Side-chain requirements for an antibody Fv directed at a Paenibacillus HPr domain

The binder covers a largely helical surface of an HPr domain-containing protein from Paenibacillus, where exposed nonpolar side chains lie among charged residues and beside the acidic end of the target chain.

The target sequence, which may be a single domain of the protein, is: MKKTFIVKNTDGLHYRPASLIVEIAQQAPCSLKLIKEGKTANPASMMSILKLGVKYGEAITIETEGDHAESILDAIGRIIETNEE

The starting antibody Fv is: VH: QVQLQESGPGLVKPSETLSLTCTVSGGFDLLVSWSWIRQPPGKGLEWIGYIRLFGRINYNPSLKSRVTISVDTAKNQFSLNLNSVTAADTAVYYCARKFLFRGKDNSAQYWKLVWGQGTPVTVSS VL: DIVMTQSPLSLPVTPGEPASMSCRSSQSLVDIDGDSELDWYLQKPGQSPQLLIYLASNRLSGVSDRFSGSGSGTNFTLKISRVEAEDVGVYYCMQDLEDPITFGPGTKVDIK

Predicted starting complex, target first:
């Protein structure tokens, strides 16, 4: 399953939203990838997410497969689309 | 709107396990800490722990050896088990919910603790 | 664990008069964004706690402007400009910077 989201956090995927993504990815019963402009990140690695350098207004694609794949994709999409300050 | 309702026995014997359930109207959210908090009679509030679905479980270190929090998504419930209770565990037990986000708008109200009504539990012979 | 203390523990008040109470933390509550992770709750008799102030000074929508919070770091104050009978209860400060979440012992506000 695959969906593209627009980053709406004004600080991008900074350490706080990235840490939430890492927490979910480490416990997820499904496979999970973050993709920006052909670059794939391991969502269970803080460094991998931060290296994507995703900023406000940029597109990021989430890909999930397996158990609870849809609900996990949607949760991570909400992290990306939520303006947190 | 999410609503939380505690249920379980009001009386538990010493050395037994206290078991409580919180029913969540509106279903579970992956981006929420599902929490238990207690208040002994005439005393302050004590955080027990939380669970995040597909995420962290965290307990108050003072209770960690005796406490388990679990989720049943099919029943829209999360539960507290506290082993080996004593009179010191007599309290009102609250379930509570906290979103993991801080927003700048009115949605910020939803990530702060939303409390159930509380259920009194007495530990006595 | 971050230890929270409050003073006074008991605060008898006369309606119409101001009230002030303090909360202190054993370590700084400033988060990475520069906000102090200190919330104030009121527990009215027979009720669950309700949020009044978040991040030290932000009044929750719907809370009377008679309530104001101030302070940062380790030292915080809640003020009521004119106490009303509905303000009776126990006021708790709570830190949400680190697990375990910890509460102060409460300030009981009661009518003289």
């Amino acid at each position: 399953m695959k969906k593209t989201f627009i980053v709406k956090n004004t600080d991008g995927l900074h350490y706080r939203p990235a840490s939430l993504i890492v927490e979910i990815a480490q416990q997820a019963p499904c496979s999970l990838k973050l993709i920006k402009e052909g670059k794939t990140a391991n969502p269970a690695s803080m460094m991998s997410i931060l290296k994507l350098g995703v900023k406000y207004g940029e597109a990021i694609t989430i890909e999930t497969e397996g158990d609870h794949a849809e609900s996990i994709l949607d949760a991570i999409g909400r992290i990306i689309e939520t303006n947190e300050e | 709107q999410v609503q939380l309702q505690e249920s379980g026995p009001g009386l538990v014997k010493p050395s037994e396990t206290l078991s409580l359930t919180c029913t969540v109207s509106g279903g579970f959210d992956l981006l929420v800490s599902w929490s238990w908090i207690r208040q002994p009679p005439g005393k302050g509030l004590e955080w027990i722990g939380y669970i995040r679905l597909f995420g962290r479980i965290n307990y108050n270190p003072s209770l960690k050896s005796r406490v388990t929090i679990s989720v049943d998504t099919a029943k829209n419930q999360f539960s507290l088990n506290l082993n080996s209770v004593t009179a010191a565990d007599t309290a009102v037990y609250y379930c509570a919910r906290k979103f993991l986000f801080r927003g700048k708008d009115n949605s910020a109200q939803y990530w702060k603790l939303v409390w159930g009504q509380g259920t009194p539990v007495t530990v006595s012979s | 664990d971050i230890v929270m203390t409050q003073s006074p523990l008991s605060l008898p008040v006369t309606p119409g008069e101001p009230a002030s109470m303090s909360c202190r933390s054993s370590q700084s509550l400033v988060d990475i964004d520069g906000d102090s992770e200190l919330d104030w709750y009121l527990q009215k008799p027979g009720q669950s706690p309700q949020l009044l102030i978040y991040l030290a000074s932000n009044r929750l929508s719907g809370v009377s402007d008679r309530f104001s919070g101030s302070g940062s770091g380790t030292n915080f104050t809640l003020k009521i400009s004119r106490v009303e009978a509905e303000d009776v209860g126990v006021y708790y400060c709570m830190q949400d910077l680190e697990d375990p979440i910890t509460f102060g012992p409460g300030t009981k506000v009661d009518i003289k």

Numbering runs sequentially along each chain rather than by an antibody scheme. Binder residues are marked VH or VL, and unmarked residues belong to the target. All structures and changes in binding are computed, and none is measured in the laboratory.

At the outset, VH L30, VH L31, VH F54, VH L100 and VH F101 rest on the nonpolar patch, while salt bridges reach target R16, E23, R78 and E85. Each candidate is made from, and compared with, the best design so far, termed the parent sequence.

1. The mutation VH R56N leaves the predicted grip on the target about the same. In CDR-H2, the arginine forms a salt bridge with target E23. Asparagine replaces this with a neutral hydrogen bond and keeps both the packing and the backbone hydrogen bond, which suggests that the charge is dispensable here. The parent sequence stands.

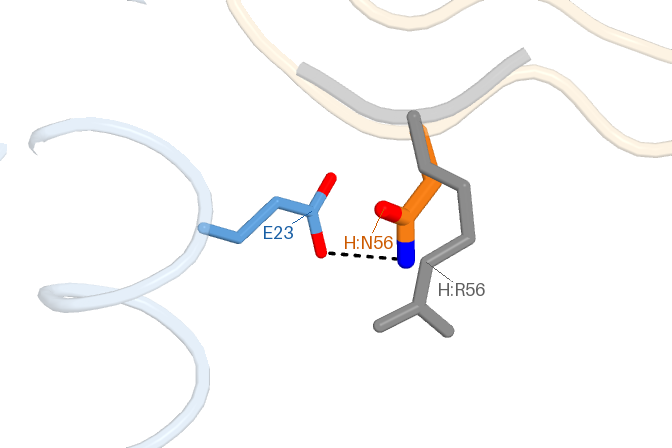
VH R56N beside target E23, with the old side chain in gray, the new one in orange and the target in blue. In every panel, a dashed line is a polar contact in that particular model; only those that persist from model to model count as bonds in the text.

2. Carrying VH S107Q and VL D33Y, the binder is greatly impaired in predicted binding. VH S107 in CDR-H3 has no lasting contact with the target, whereas VL D33 in CDR-L1 pairs with target R16. Tyrosine cannot form that salt bridge, but the candidate has no reliable placement on the target and the two effects cannot be separated. The pair is discarded.

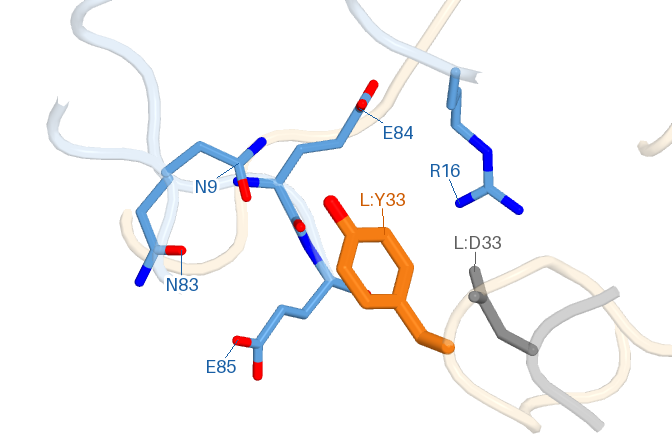
VL D33Y laid onto the earlier design's pose, near target R16, E84 and E85.

3. The combination of VH D105K and VL D33Y is a predicted improvement on the parent sequence. The tyrosine gives up the salt bridge to R16, instead hydrogen bonding to target E84 and lying against E84 and E85. In CDR-H3, VH L100 and VH R102 gain backbone hydrogen bonds to R16 and E84 respectively, and VH R102 escapes the like charge of R16. Neither residue at VH 105 touches the target steadily, though lysine may suit the acidic tail better. The credit cannot be divided, and both mutations are carried forward.

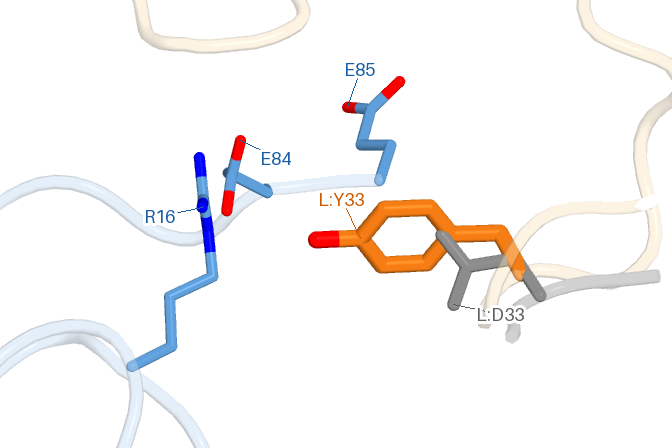
VL D33Y with target R16, E84 and E85, the old binder laid onto the new pose.

4. If the binder undergoes VH F54S and VH F101N, its complex is expected to form far less readily. In the parent sequence, VH F54 covers target P29, H68 and I72, and VH F101 covers L20, I79, T82 and E84. No trustworthy pose emerges with the small polar replacements, plausibly because so much nonpolar contact is removed at once. Neither is kept.

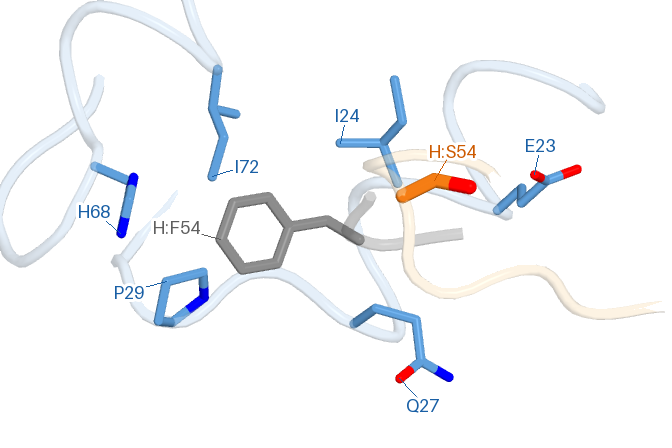
VH F54S laid onto the earlier design's pose, near target P29, H68 and I72.

5. VH L53F weakens the modelled association sharply. The CDR-H2 leucine makes no persistent contact, while phenylalanine reaches target E23, I24 and Q27. VH F54 gains contact with A28 and VL D31 pairs with R16, but VH R56 and VH L100 lose their backbone hydrogen bonds, VH F101 leaves E84, and VH R102 again approaches R16. The ring appears to win contacts by disturbing the existing fit, and leucine is retained.

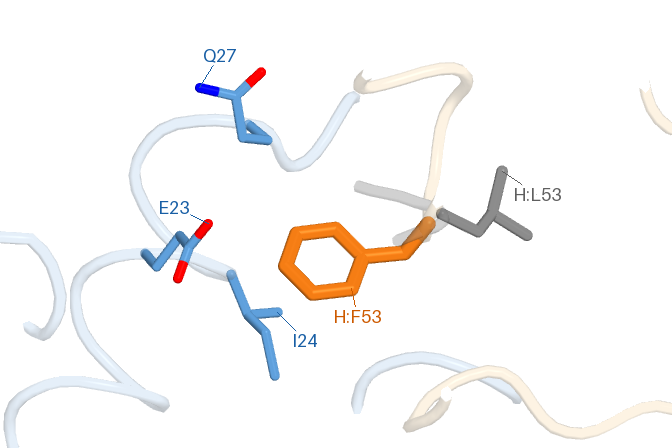
VH L53F with target E23, I24 and Q27.

6. With VH D29L and VH L30F, predicted binding falls far below that of the parent sequence. In CDR-H1, the aspartate pairs with target R78 and the leucine rests on S71, I72 and A75. The candidate cannot be placed with confidence. Loss of the charge pair, crowding by the ring, or both may be responsible, and the parent sequence is unchanged.

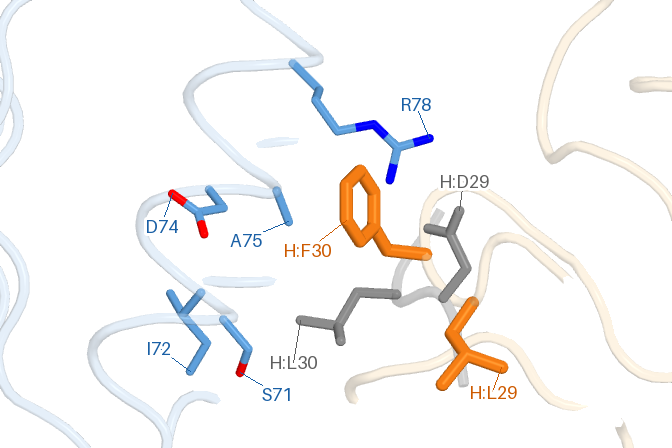
VH L30F and VH D29L laid onto the earlier design's pose, near target S71, I72, A75 and R78.

7. The pairing of VH L30H and VH R102Y is a large predicted regression. Histidine keeps the leucine's packing partners and adds a hydrogen bond to target S71. The tyrosine, however, only grazes R16, where the arginine hydrogen bonds to E84 and the backbone of E85. VH L31 also loses A75, and VH L100 its bond to R16. Either mutation could weaken its end of the interface, and neither is adopted.

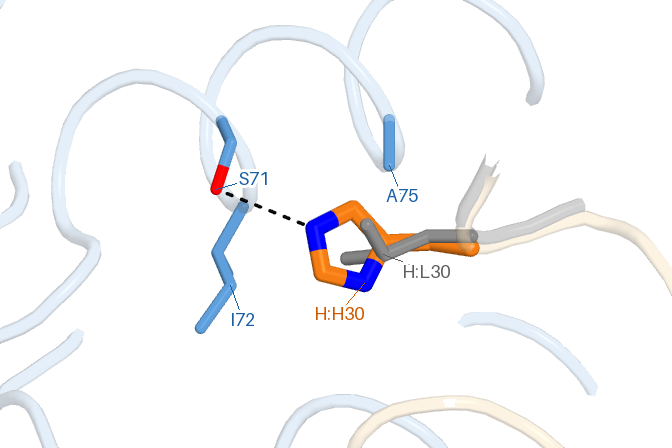
VH L30H with target S71, I72 and A75.

8. On acquiring VH F54L, the binder is expected to associate much less readily. Leucine is nonpolar like the phenylalanine it replaces, yet yields no dependable pose. Target P29, H68 and I72 therefore seem to need more than hydrophobicity, perhaps the broad, flat face of a ring. Phenylalanine stays.

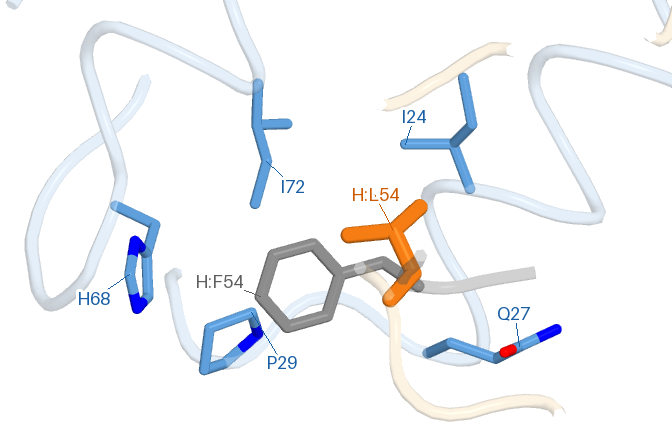
VH F54L with target I24, Q27, P29, H68 and I72.

9. VH A108P strengthens the predicted interaction. Neither alanine nor proline at this CDR-H3 position is in steady contact with the target, and VH R102 actually loses its hydrogen bond to the E85 backbone. The contacts do not explain the gain, although proline may restrain the loop in a useful shape. This candidate becomes the parent sequence.

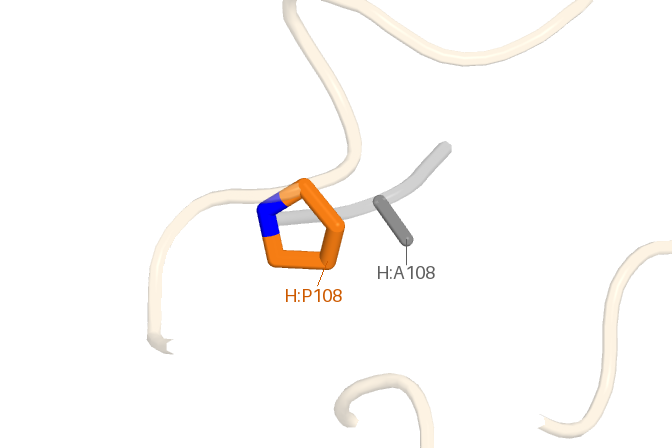
VH A108P, with no target residue close enough to be drawn.

10. Bearing VH L30I, the binder is improved in modelled binding. Isoleucine preserves the contacts with target S71, I72 and A75 and adds I24, while VH R52 loses its packing against E23 but keeps the salt bridge. Branching nearer the backbone probably fits this recess between helices better without adding bulk. The mutation is carried forward.

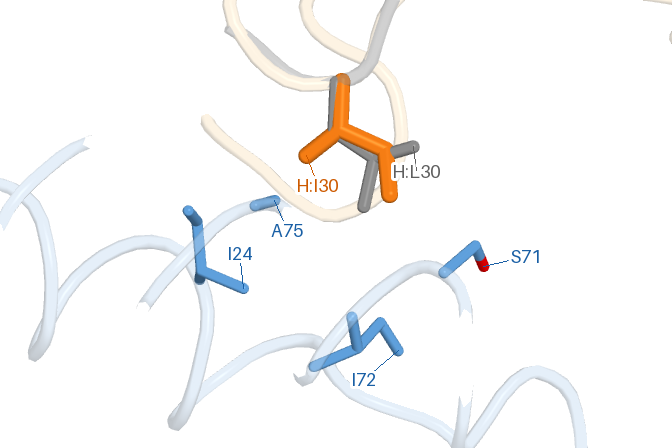
VH L30I with target I24, S71, I72 and A75.

11. VH L53F, made in the updated parent sequence, is a steep predicted step backward. The ring now meets target H68, where leucine has no regular partner. VH I30 loses I24, VH F101 loses I79, and the backbone bond from VH R56 to E23 again disappears. In both backgrounds the added bulk seems to displace more useful contacts, so leucine remains.

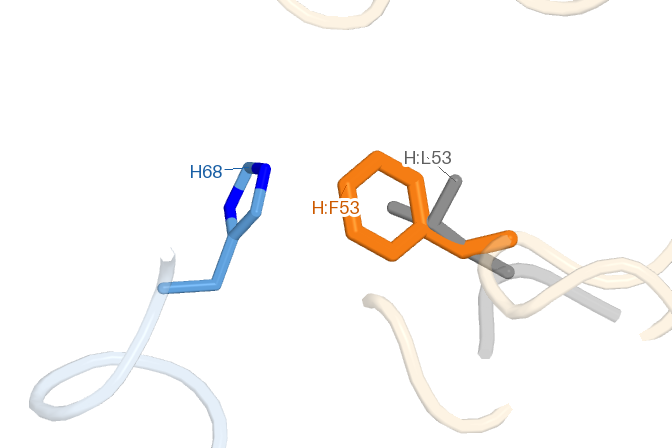
VH L53F beside target H68.

12. When VH S107Q is combined with VL E37L, the complex is predicted to form far less easily. Neither position, in CDR-H3 and CDR-L1 respectively, engages the target steadily before or after, so the contacts offer no explanation. VH S107Q also appears in candidate 2, which makes it suspect, but it is never tested alone. Both mutations are dropped.

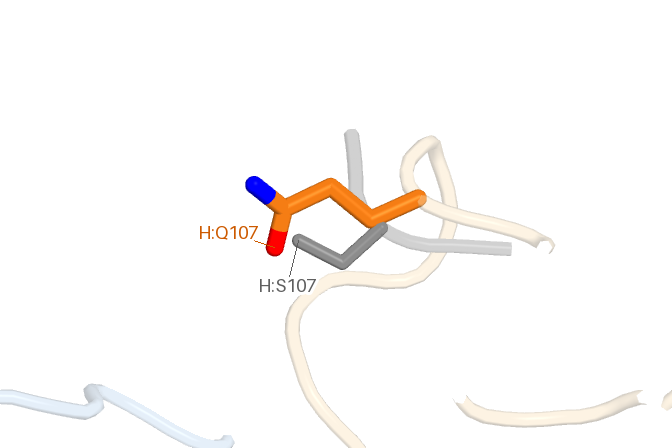
VH S107Q, with no target residue near enough to be drawn.

13. VH W111D makes little difference to the computed hold on the target. A large aromatic residue in CDR-H3 becomes a small acidic one, but neither has a sustained target contact, which probably accounts for the tolerance. The parent sequence keeps its tryptophan.

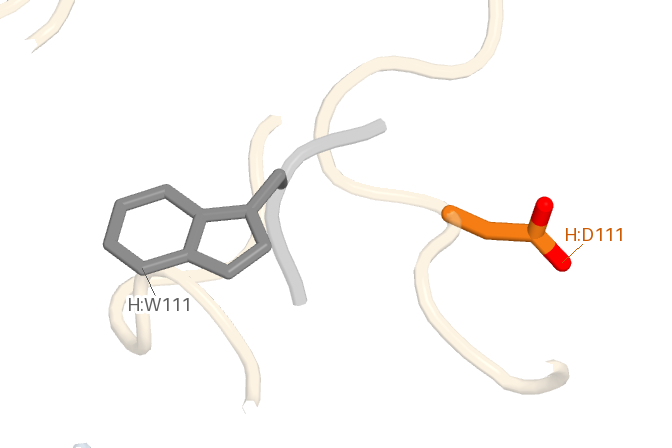
VH W111D, the old binder laid onto the new pose, with no target residue close enough to be drawn.

14. Carrying VH D29N, the binder is severely impaired in predicted binding. Asparagine is close to aspartate in shape but lacks the charge that pairs with target R78, and no reliable pose is found. Together with candidate 6, this points to the salt bridge as an anchor. Aspartate is retained.

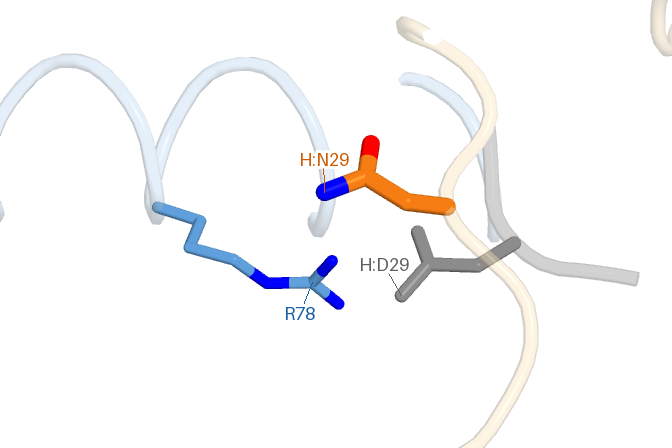
VH D29N beside target R78.

15. VH F54P represents a large predicted loss against the parent sequence. Proline cannot span target P29, H68 and I72 as phenylalanine does, and it may also distort CDR-H2. As with serine and leucine here, the binder's placement becomes uncertain, consistent with a need for the aromatic ring. The candidate is set aside.

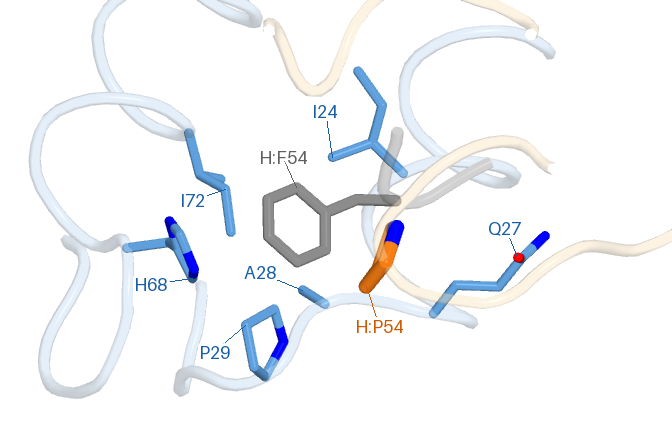
VH F54P with target residues including P29, H68 and I72.

16. If the binder undergoes VH R52K, the complex is expected to form less readily. Lysine maintains this CDR-H2 salt bridge with target E23 and even adds packing against it, so the contacts alone do not account for the decline. Arginine's planar guanidinium group may meet the carboxylate with better geometry, and it is kept.

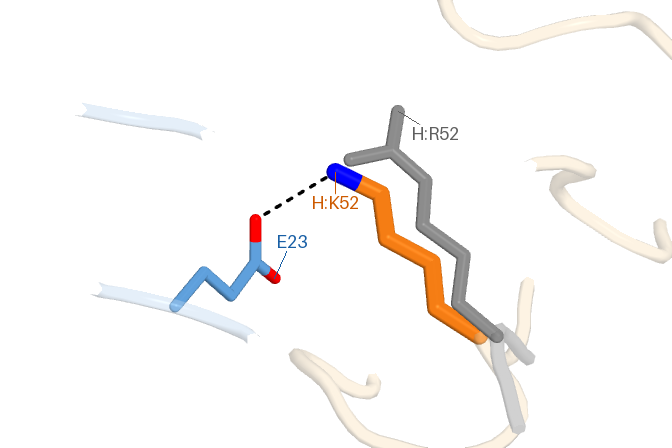
VH R52K beside target E23.

17. VH L31F together with VL Y33F greatly loosens the predicted association. The CDR-H1 leucine sits on target A75, R78 and I79, where a ring may be too large. Removing the tyrosine hydroxyl, meanwhile, forfeits the side chain's ability to hydrogen bond to E84. The candidate has no convincing pose, and the loss cannot be assigned to either mutation. Neither is carried forward.

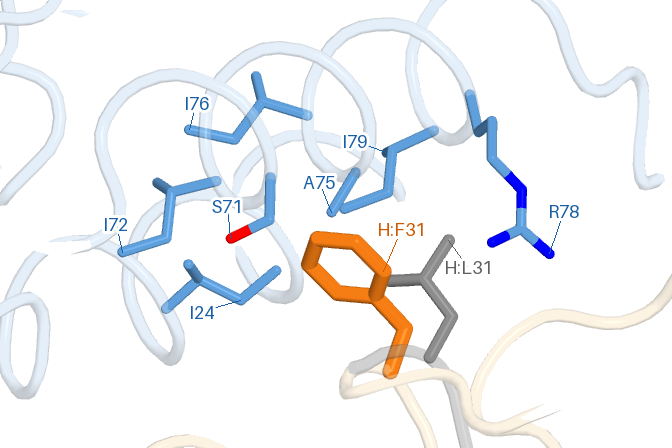
VH L31F laid onto the earlier design's pose, near target residues including A75, R78 and I79.

The best design overall is candidate 10, which carries VH L30I, VH D105K, VH A108P and VL D33Y. It is predicted to bind far better than the starting Fv, with a confidently modelled interface.

Its sequence is: VH: QVQLQESGPGLVKPSETLSLTCTVSGGFDILVSWSWIRQPPGKGLEWIGYIRLFGRINYNPSLKSRVTISVDTAKNQFSLNLNSVTAADTAVYYCARKFLFRGKKNSPQYWKLVWGQGTPVTVSS VL: DIVMTQSPLSLPVTPGEPASMSCRSSQSLVDIYGDSELDWYLQKPGQSPQLLIYLASNRLSGVSDRFSGSGSGTNFTLKISRVEAEDVGVYYCMQDLEDPITFGPGTKVDIK

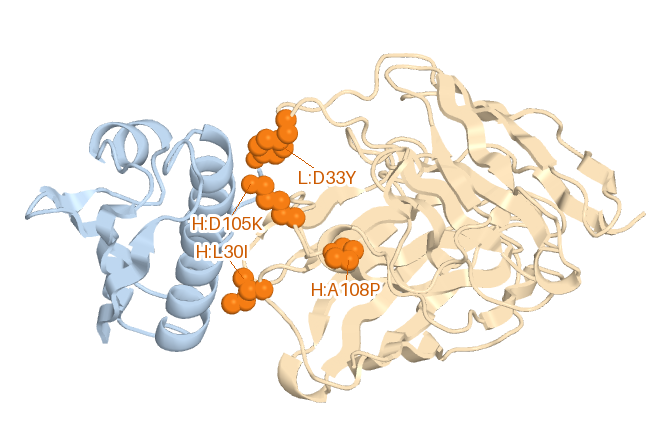
The final complex, with the target in pale blue, the binder in pale orange and the side chains that differ from the start as orange spheres.

For this target, the predictions favor a closely fitted nonpolar core. It comprises an aromatic ring at VH 54 over P29, H68 and I72, and isoleucine at VH 30 against I24, S71, I72 and A75. VH L31, VH L100 and VH F101 extend the cover across A75, I79 and L20, although none is varied alone.

Around this core, they favor an acidic residue at VH 29 for R78 and arginine at VH 52 for E23, while VH 56 accepts neutral asparagine. The acidic tail, E84 and E85, is met in the final model by VL Y33, VH R102 and VH K105, although VH R102 also lies near the like charge of R16. Proline at VH 108 is favored without touching the target.

The predictions disfavor neutralizing VH 29, replacing the ring at VH 54, enlarging VH 53 to phenylalanine and substituting lysine at VH 52. On this surface, a conservative mutation can be costly, and an added contact appears to help only when the surrounding fit is largely preserved.